Engineer: The target is a SpoIIAA-like protein from Pontibacter.

Target sequence: MELYFQNSFVKLSYDKLLRLGKAEWRGRLHGAELREAYLLCHEMINRFSLIRWLADDRLMGSISPADLKWSLEVHVPRMAKSHLKRLARIPSQFEANREAIGVMINKGYTFDSPLELRDFENEKEAMQWLLEPARVSSAATSSF

Starting minibinder sequence: MDLKKYKKFLKALKKGRKIAYEELTDKELVFFTLVVHAVEKSLFSGKPPDYALNVALQFESIYTPKVGKVIKKLLKEVGAYEKFKKIFEELDKQ

Computed backbone of the complex, before any changes:
């Protein structure tokens, strides 16, 4: 994993070979902080053509109604329309965050997107799923 | 760390962010965020001044004179423009 950006509330890293991005969040982000961090995620996904995403939300605090509105209008559509194929999330320990992210996830399902999203309790299980081979490739190898 | 200088920087950053959100595209805002953060690290966290230049050059493809103007204004407000002016000398040539 190579470092893309890090400050007091987010660490963004990536792996070009795995086409994997990782976002580690902490604390409450407001307006500018949240928007800037999510826009950086979109730029990192596009710049490195990422297809796998690990969101570590465990220490991420609540999201205000105004920030949730922006996220639904801008962040969620961009993630759904991106080249991402799999998004693994480790949910926040804070109920208010999980509720806000749940609204975003439900909005995400309204898009016609092949993006698969799953929750995990830890990074090991999340990474195992993110790196699983495509089902179709295994069938072809077995046949020959 | 110079707490008075840091508080002045945070105040200028708040002004710069407001302008950036009102006037810049999303790509320009990404450039603003990355470069201003690199400037902060050079001013207050021990990174050399060329650290911010290298970050700016890495993201030159999303630079515009408009985002340059917003960053210059912030740097002038905190007395740091001369220290980082090479960023704009390099990027405004292109």

Analyst: Every structure and outcome here is a computed prediction, with no laboratory measurement behind it.

Engineer: The first trial takes binder Arg17 to Lys and His37 to Val. What happens?

Analyst: A large predicted loss. In the starting design, Arg17 on helix 1 forms a salt bridge with target Glu36. His37 on helix 2 rests against target Phe5 and Asn7 and hydrogen-bonds to the backbone of Gln6. Valine's side chain cannot make that bond, but the variant has no reliable placement, and the two swaps cannot be judged separately here.

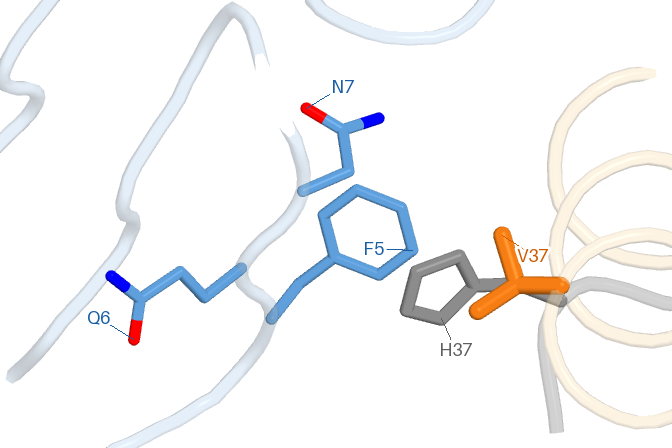
Binder His37 to Val, laid onto the earlier pose, with the old side chain gray, the new one orange, and target Phe5, Gln6 and Asn7 blue. Here and below, any dashes link polar atoms that lie close in one sampled model; some don't hold up in repeat predictions, and the text doesn't count them.

Engineer: Back on the starting design, what about binder Arg17 to Glu?

Analyst: It is predicted to bind far worse. No dependable pose emerges, but the swap puts a negative charge where arginine pairs with target Glu36, so attraction probably gives way to repulsion.

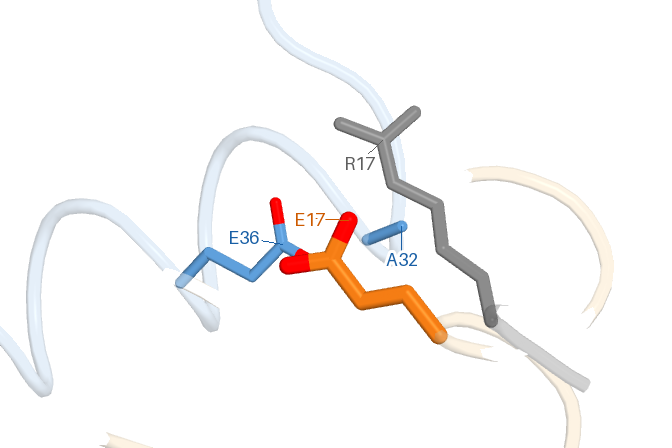
Binder Arg17 to Glu, laid onto the earlier pose beside target Ala32 and Glu36.

Engineer: And binder Thr33 to Glu, on helix 2?

Analyst: That also ranks far worse. Threonine lies against target Glu36. The variant's position is uncertain, though a longer, acidic side chain seems a poor neighbour for that glutamate.

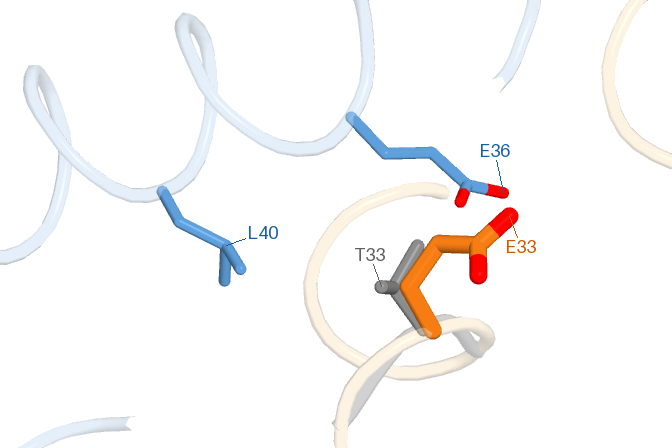
Binder Thr33 to Glu, laid onto the earlier pose beside target Glu36 and Leu40.

Engineer: Suppose the binder takes Arg17 to Lys with Tyr21 to Phe.

Analyst: It is expected to be a weaker binder, so the start remains the best design so far. Tyr21 on helix 1 touches target Ala32 and Glu36, hydrogen-bonding to the alanine's backbone and to the glutamate. Phenylalanine lacks the hydroxyl, which may matter, but two swaps and an uncertain pose leave the cause open.

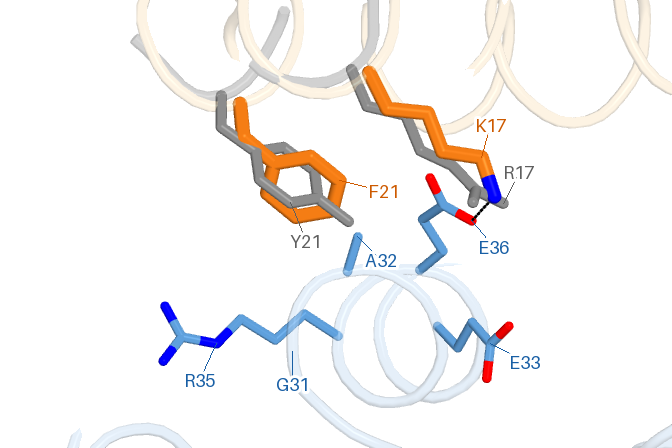
Binder Tyr21 to Phe and Arg17 to Lys, with target Ala32, Glu33, Arg35 and Glu36.

Engineer: How does binder Phe59 to His fare, on helix 3?

Analyst: It brings a large predicted gain and becomes the best design so far. Phenylalanine sits against target Tyr4 and Arg47. Histidine keeps both contacts and adds a hydrogen bond to Tyr4, which suggests this spot suits a flat ring that also offers a polar atom.

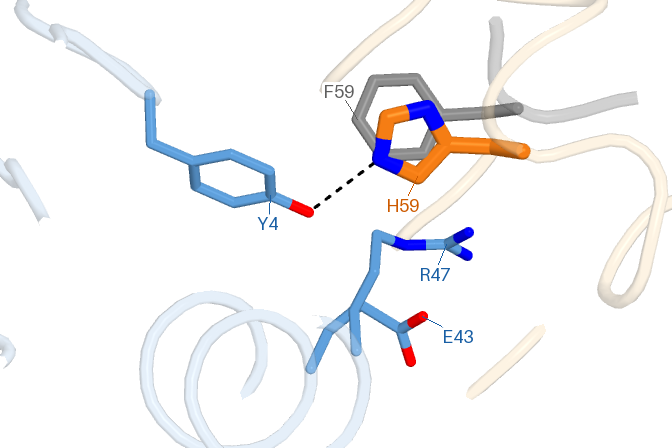
Binder Phe59 to His, with target Tyr4, Glu43 and Arg47.

Engineer: With His59 in place, the next trial is binder His37 to Asn.

Analyst: That is predicted to bind better, and it is carried forward. Asparagine stays against target Phe5 but lacks histidine's hydrogen bond to the Gln6 backbone in this model. Binder Lys41 now bonds to that backbone, while binder Thr33 loses contact with target Glu36. The smaller residue may help Lys41 approach, though the contacts do not clearly explain the gain.

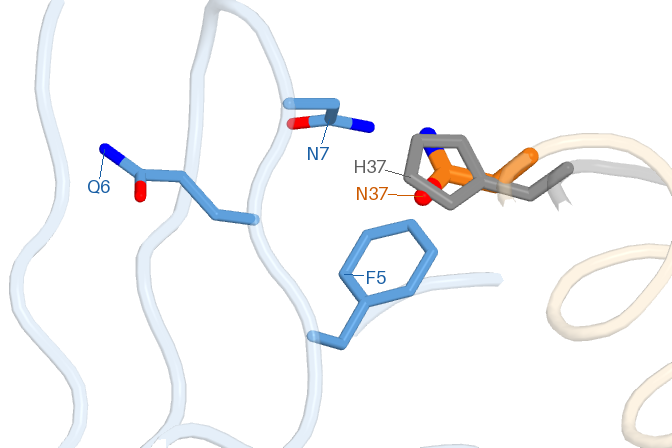
Binder His37 to Asn, with target Phe5, Gln6 and Asn7.

Engineer: What about binder Tyr21 to His together with Leu29 to Ile?

Analyst: The pair ranks better, and both swaps join the best design so far. Going in, Tyr21 touches only target Ala32; histidine keeps that contact and also meets Glu36, with a hydrogen bond. On helix 2, Leu29 only grazes target Arg35, Glu36 and Leu39, whereas isoleucine settles against Leu39. Binder Arg17 gains contact with target Ala32 and binder Thr33 regains Glu36, while binder Val30 leaves target Leu40. The polar bond and the snugger hydrophobic fit could each help, but neither is isolated.

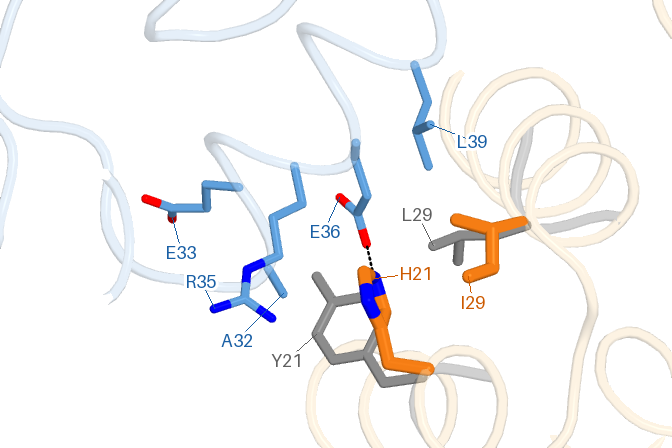
Binder Tyr21 to His and Leu29 to Ile, with target Ala32, Arg35, Glu36 and Leu39.

Engineer: Next is binder Leu34 to Pro, on helix 2.

Analyst: It is predicted to bind far more weakly. Leucine nestles among target Tyr4, Phe5 and Leu40, and proline no longer reaches Tyr4. Binder His59 also loses its hold on target Tyr4 and Arg47. Binder Val30 gains contact with target Leu40, and binder Thr33 a hydrogen bond to target Glu36, without making up the difference. Proline tends to disrupt helices, which could explain why the effect spreads.

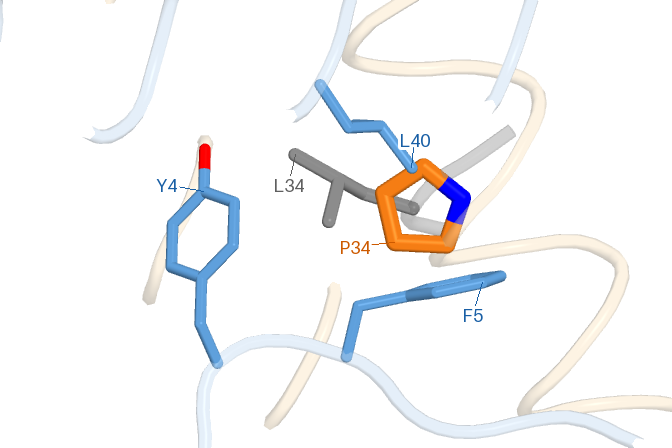
Binder Leu34 to Pro, with target Tyr4, Phe5 and Leu40.

Engineer: And binder Thr33 to Tyr plus His59 to Trp?

Analyst: A large predicted loss. Thr33 touches target Phe5, Glu36 and Leu40, while tyrosine keeps only Glu36, adding a hydrogen bond to it. Tryptophan spreads across target Tyr4, Glu43, Arg47 and Phe48 but gives up the hydrogen bond to Tyr4. Binder Arg17 and Ile29 lose target Ala32 and Leu39 respectively, though binder Val30 gains Leu40. The extra bulk may shift the binder, and either swap could be responsible.

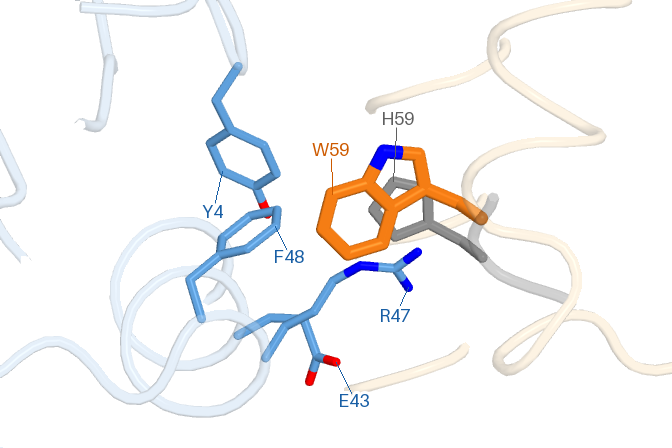
Binder His59 to Trp, with target Tyr4, Glu43, Arg47 and Phe48.

Engineer: What comes of binder Arg17 to Lys with Lys41 to Arg?

Analyst: Predicted binding is about the same, so neither swap is kept. Lys17 drops the contact with target Ala32 but forms salt bridges with both Glu33 and Glu36. On helix 2, Arg41 bonds to the target's Gln6 backbone as lysine does. Lysine thus looks tolerable at 17, hinting that its partner swaps drive the earlier losses, although the surrounding design differs.

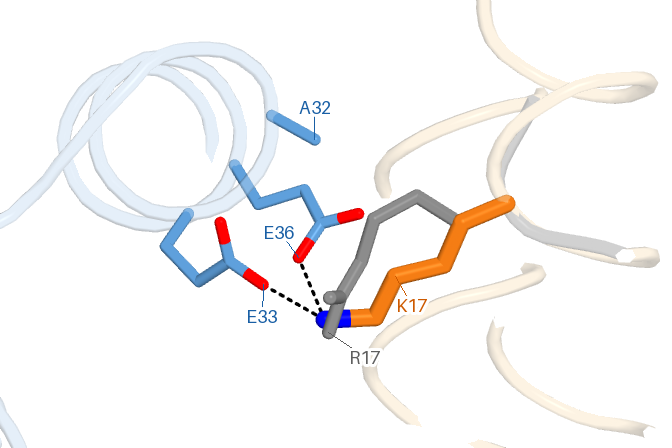
Binder Arg17 to Lys, with target Ala32, Glu33 and Glu36.

Engineer: How about binder Asn37 to Ser and His59 to Glu?

Analyst: That is expected to be a much weaker binder. In the best design so far, Asn37 touches target Phe5 and does hydrogen-bond to the Gln6 backbone; serine keeps only Phe5. Glu59 forms a salt bridge with target Arg47 and still touches Tyr4, but loses the hydrogen bond there and lies near the negative Glu43. Binder Val30 picks up target Leu40. Lost bonds and repulsion are plausible causes, with each swap's share unknown.

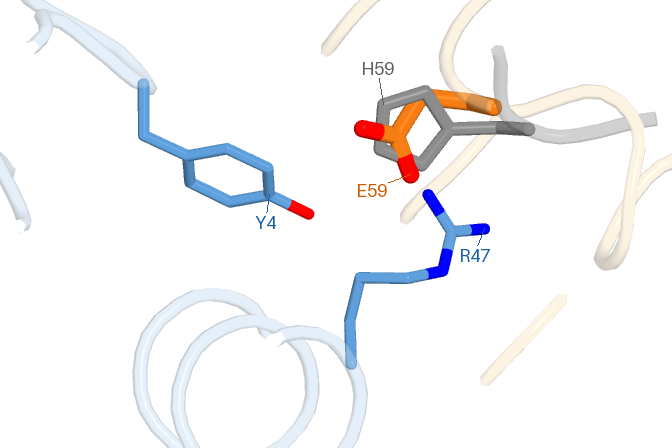
Binder His59 to Glu, with target Tyr4 and Arg47.

Engineer: What does binder Val30 to Leu do, on helix 2?

Analyst: It ranks worse. Valine rests on target Leu39 and Glu43. Leucine trades Leu39 for Leu40, and binder Leu34 loses target Phe5, so the longer side chain may be crowding its neighbour one helical turn away.

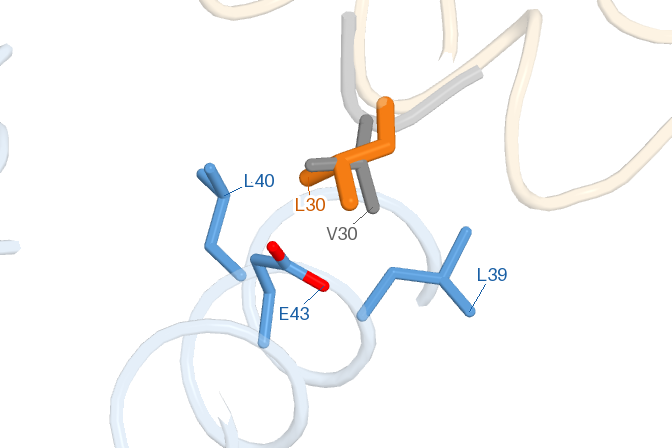
Binder Val30 to Leu, with target Leu39, Leu40 and Glu43.

Engineer: And binder Gln58 to Trp, on helix 3?

Analyst: There is little predicted change, and glutamine stays. Both residues hydrogen-bond to target Arg47 through their own backbone, which probably explains the tolerance. Tryptophan adds contact with target Phe48 to no evident benefit.

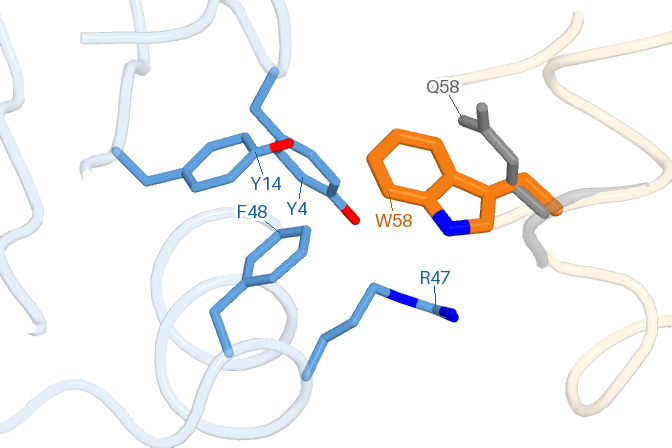
Binder Gln58 to Trp, with target Tyr4, Tyr14, Arg47 and Phe48.

Engineer: The next trial is binder Arg17 to Ala.

Analyst: It is predicted to bind more weakly. Arginine lies along target Ala32 and Glu36 and pairs with the latter's charge, whereas alanine hardly reaches Glu36. Taken with the lysine and glutamate variants, this suggests that positive charge is what counts here.

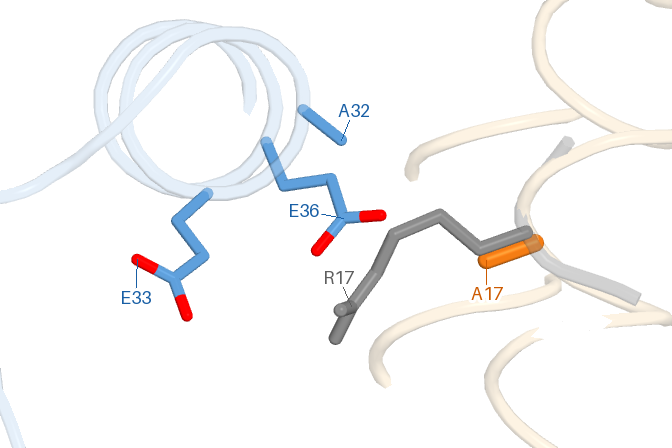
Binder Arg17 to Ala, with target Ala32, Glu33 and Glu36.

Engineer: What about Lys47 to Ala, in a binder loop?

Analyst: It ranks about level and is not kept. Neither residue has a consistent contact with the target. Elsewhere, binder Val55 meets target Tyr4 and binder His59 meets target Glu43, without a clear effect.

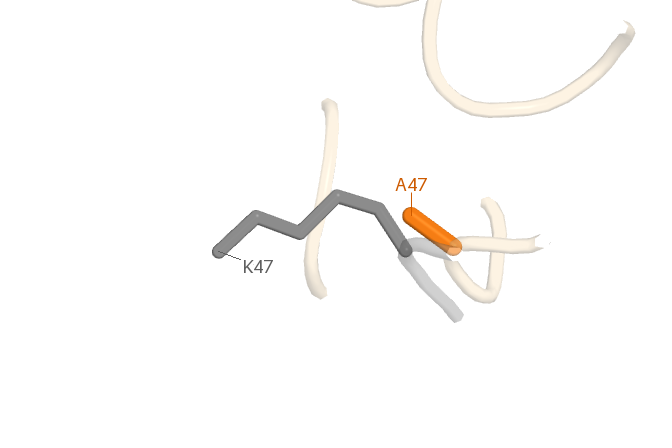
Binder Lys47 to Ala, with no target residue near enough to draw.

Engineer: And binder Ile29 to Phe?

Analyst: That is predicted to bind far worse. The ring leaves target Leu39 for Arg35 and Glu36. Binder His21 also switches partners, giving up target Glu36 for contact and hydrogen bonds with Arg35. Phenylalanine seems too bulky for isoleucine's place, and the new bonds do not compensate.

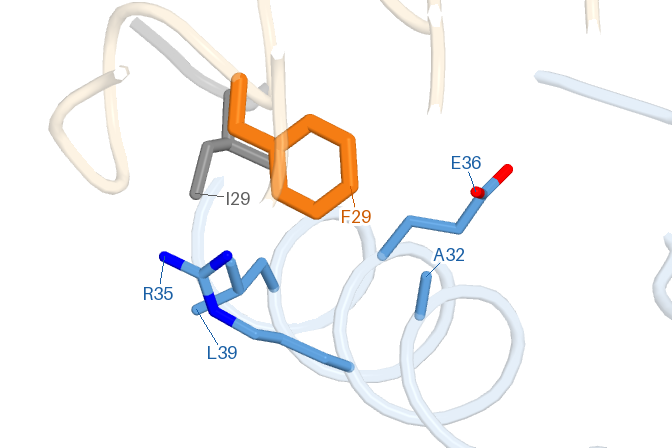
Binder Ile29 to Phe, with target Ala32, Arg35, Glu36 and Leu39.

Engineer: How does binder Asp26 to Leu with His59 to Trp turn out?

Analyst: It is a predicted loss. On helix 2, leucine keeps Asp26's contact with target Leu39 but cannot form its salt bridge with Arg78. Tryptophan touches target Tyr4, Glu43 and Arg47, again without histidine's hydrogen bond to Tyr4. Each swap removes a polar interaction, so either or both could matter.

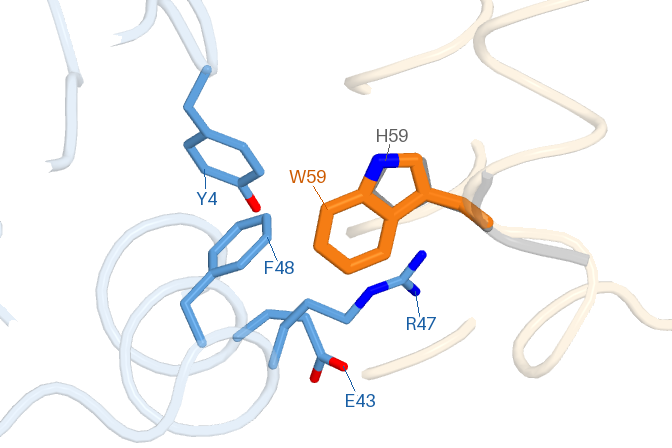
Binder His59 to Trp, with target Tyr4, Glu43, Arg47 and Phe48.

Engineer: Which design is best overall?

Analyst: The binder carrying Tyr21 to His, Leu29 to Ile, His37 to Asn and Phe59 to His. It is predicted to bind far more tightly than the start, and its interface is modelled with confidence.

Final sequence: MDLKKYKKFLKALKKGRKIAHEELTDKEIVFFTLVVNAVEKSLFSGKPPDYALNVALQHESIYTPKVGKVIKKLLKEVGAYEKFKKIFEELDKQ

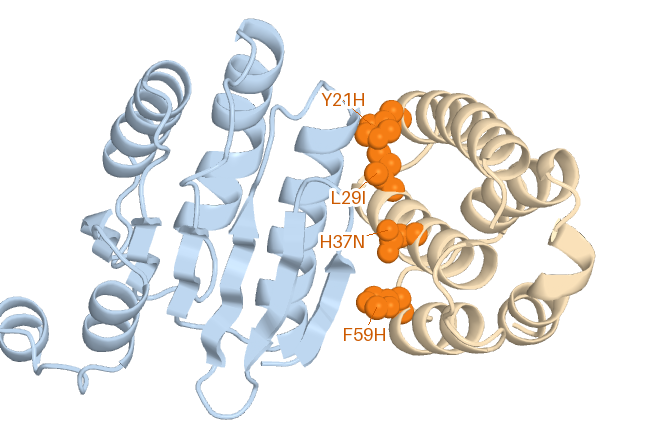
The whole final complex, with the target pale blue, the binder pale orange, and side chains that differ from the start as orange spheres.

Engineer: So what does this target want from a binder?

Analyst: Around target Glu36, the predictions favor a positive side chain at binder position 17 and a hydrogen-bonding ring such as histidine at 21. Along helix 2, they favor modestly sized binder residues, Ile29, Val30, Thr33 and Leu34, over the target's hydrophobic Tyr4, Phe5, Leu39 and Leu40. Polar contacts flank that patch: binder Asp26 pairs with target Arg78, and binder Asn37 and Lys41 bond to the target's Gln6 backbone. The clearest single gain is histidine at binder position 59, which touches target Tyr4 and Arg47 and hydrogen-bonds to the tyrosine. Binder positions 47 and 58 appear more forgiving.

The predictions disfavor acidic side chains near target Glu36, proline within helix 2, and added bulk at binder positions 29 and 30. Tyrosine at 33 and tryptophan or glutamate at 59 also look unfavorable, although that evidence comes only from paired swaps.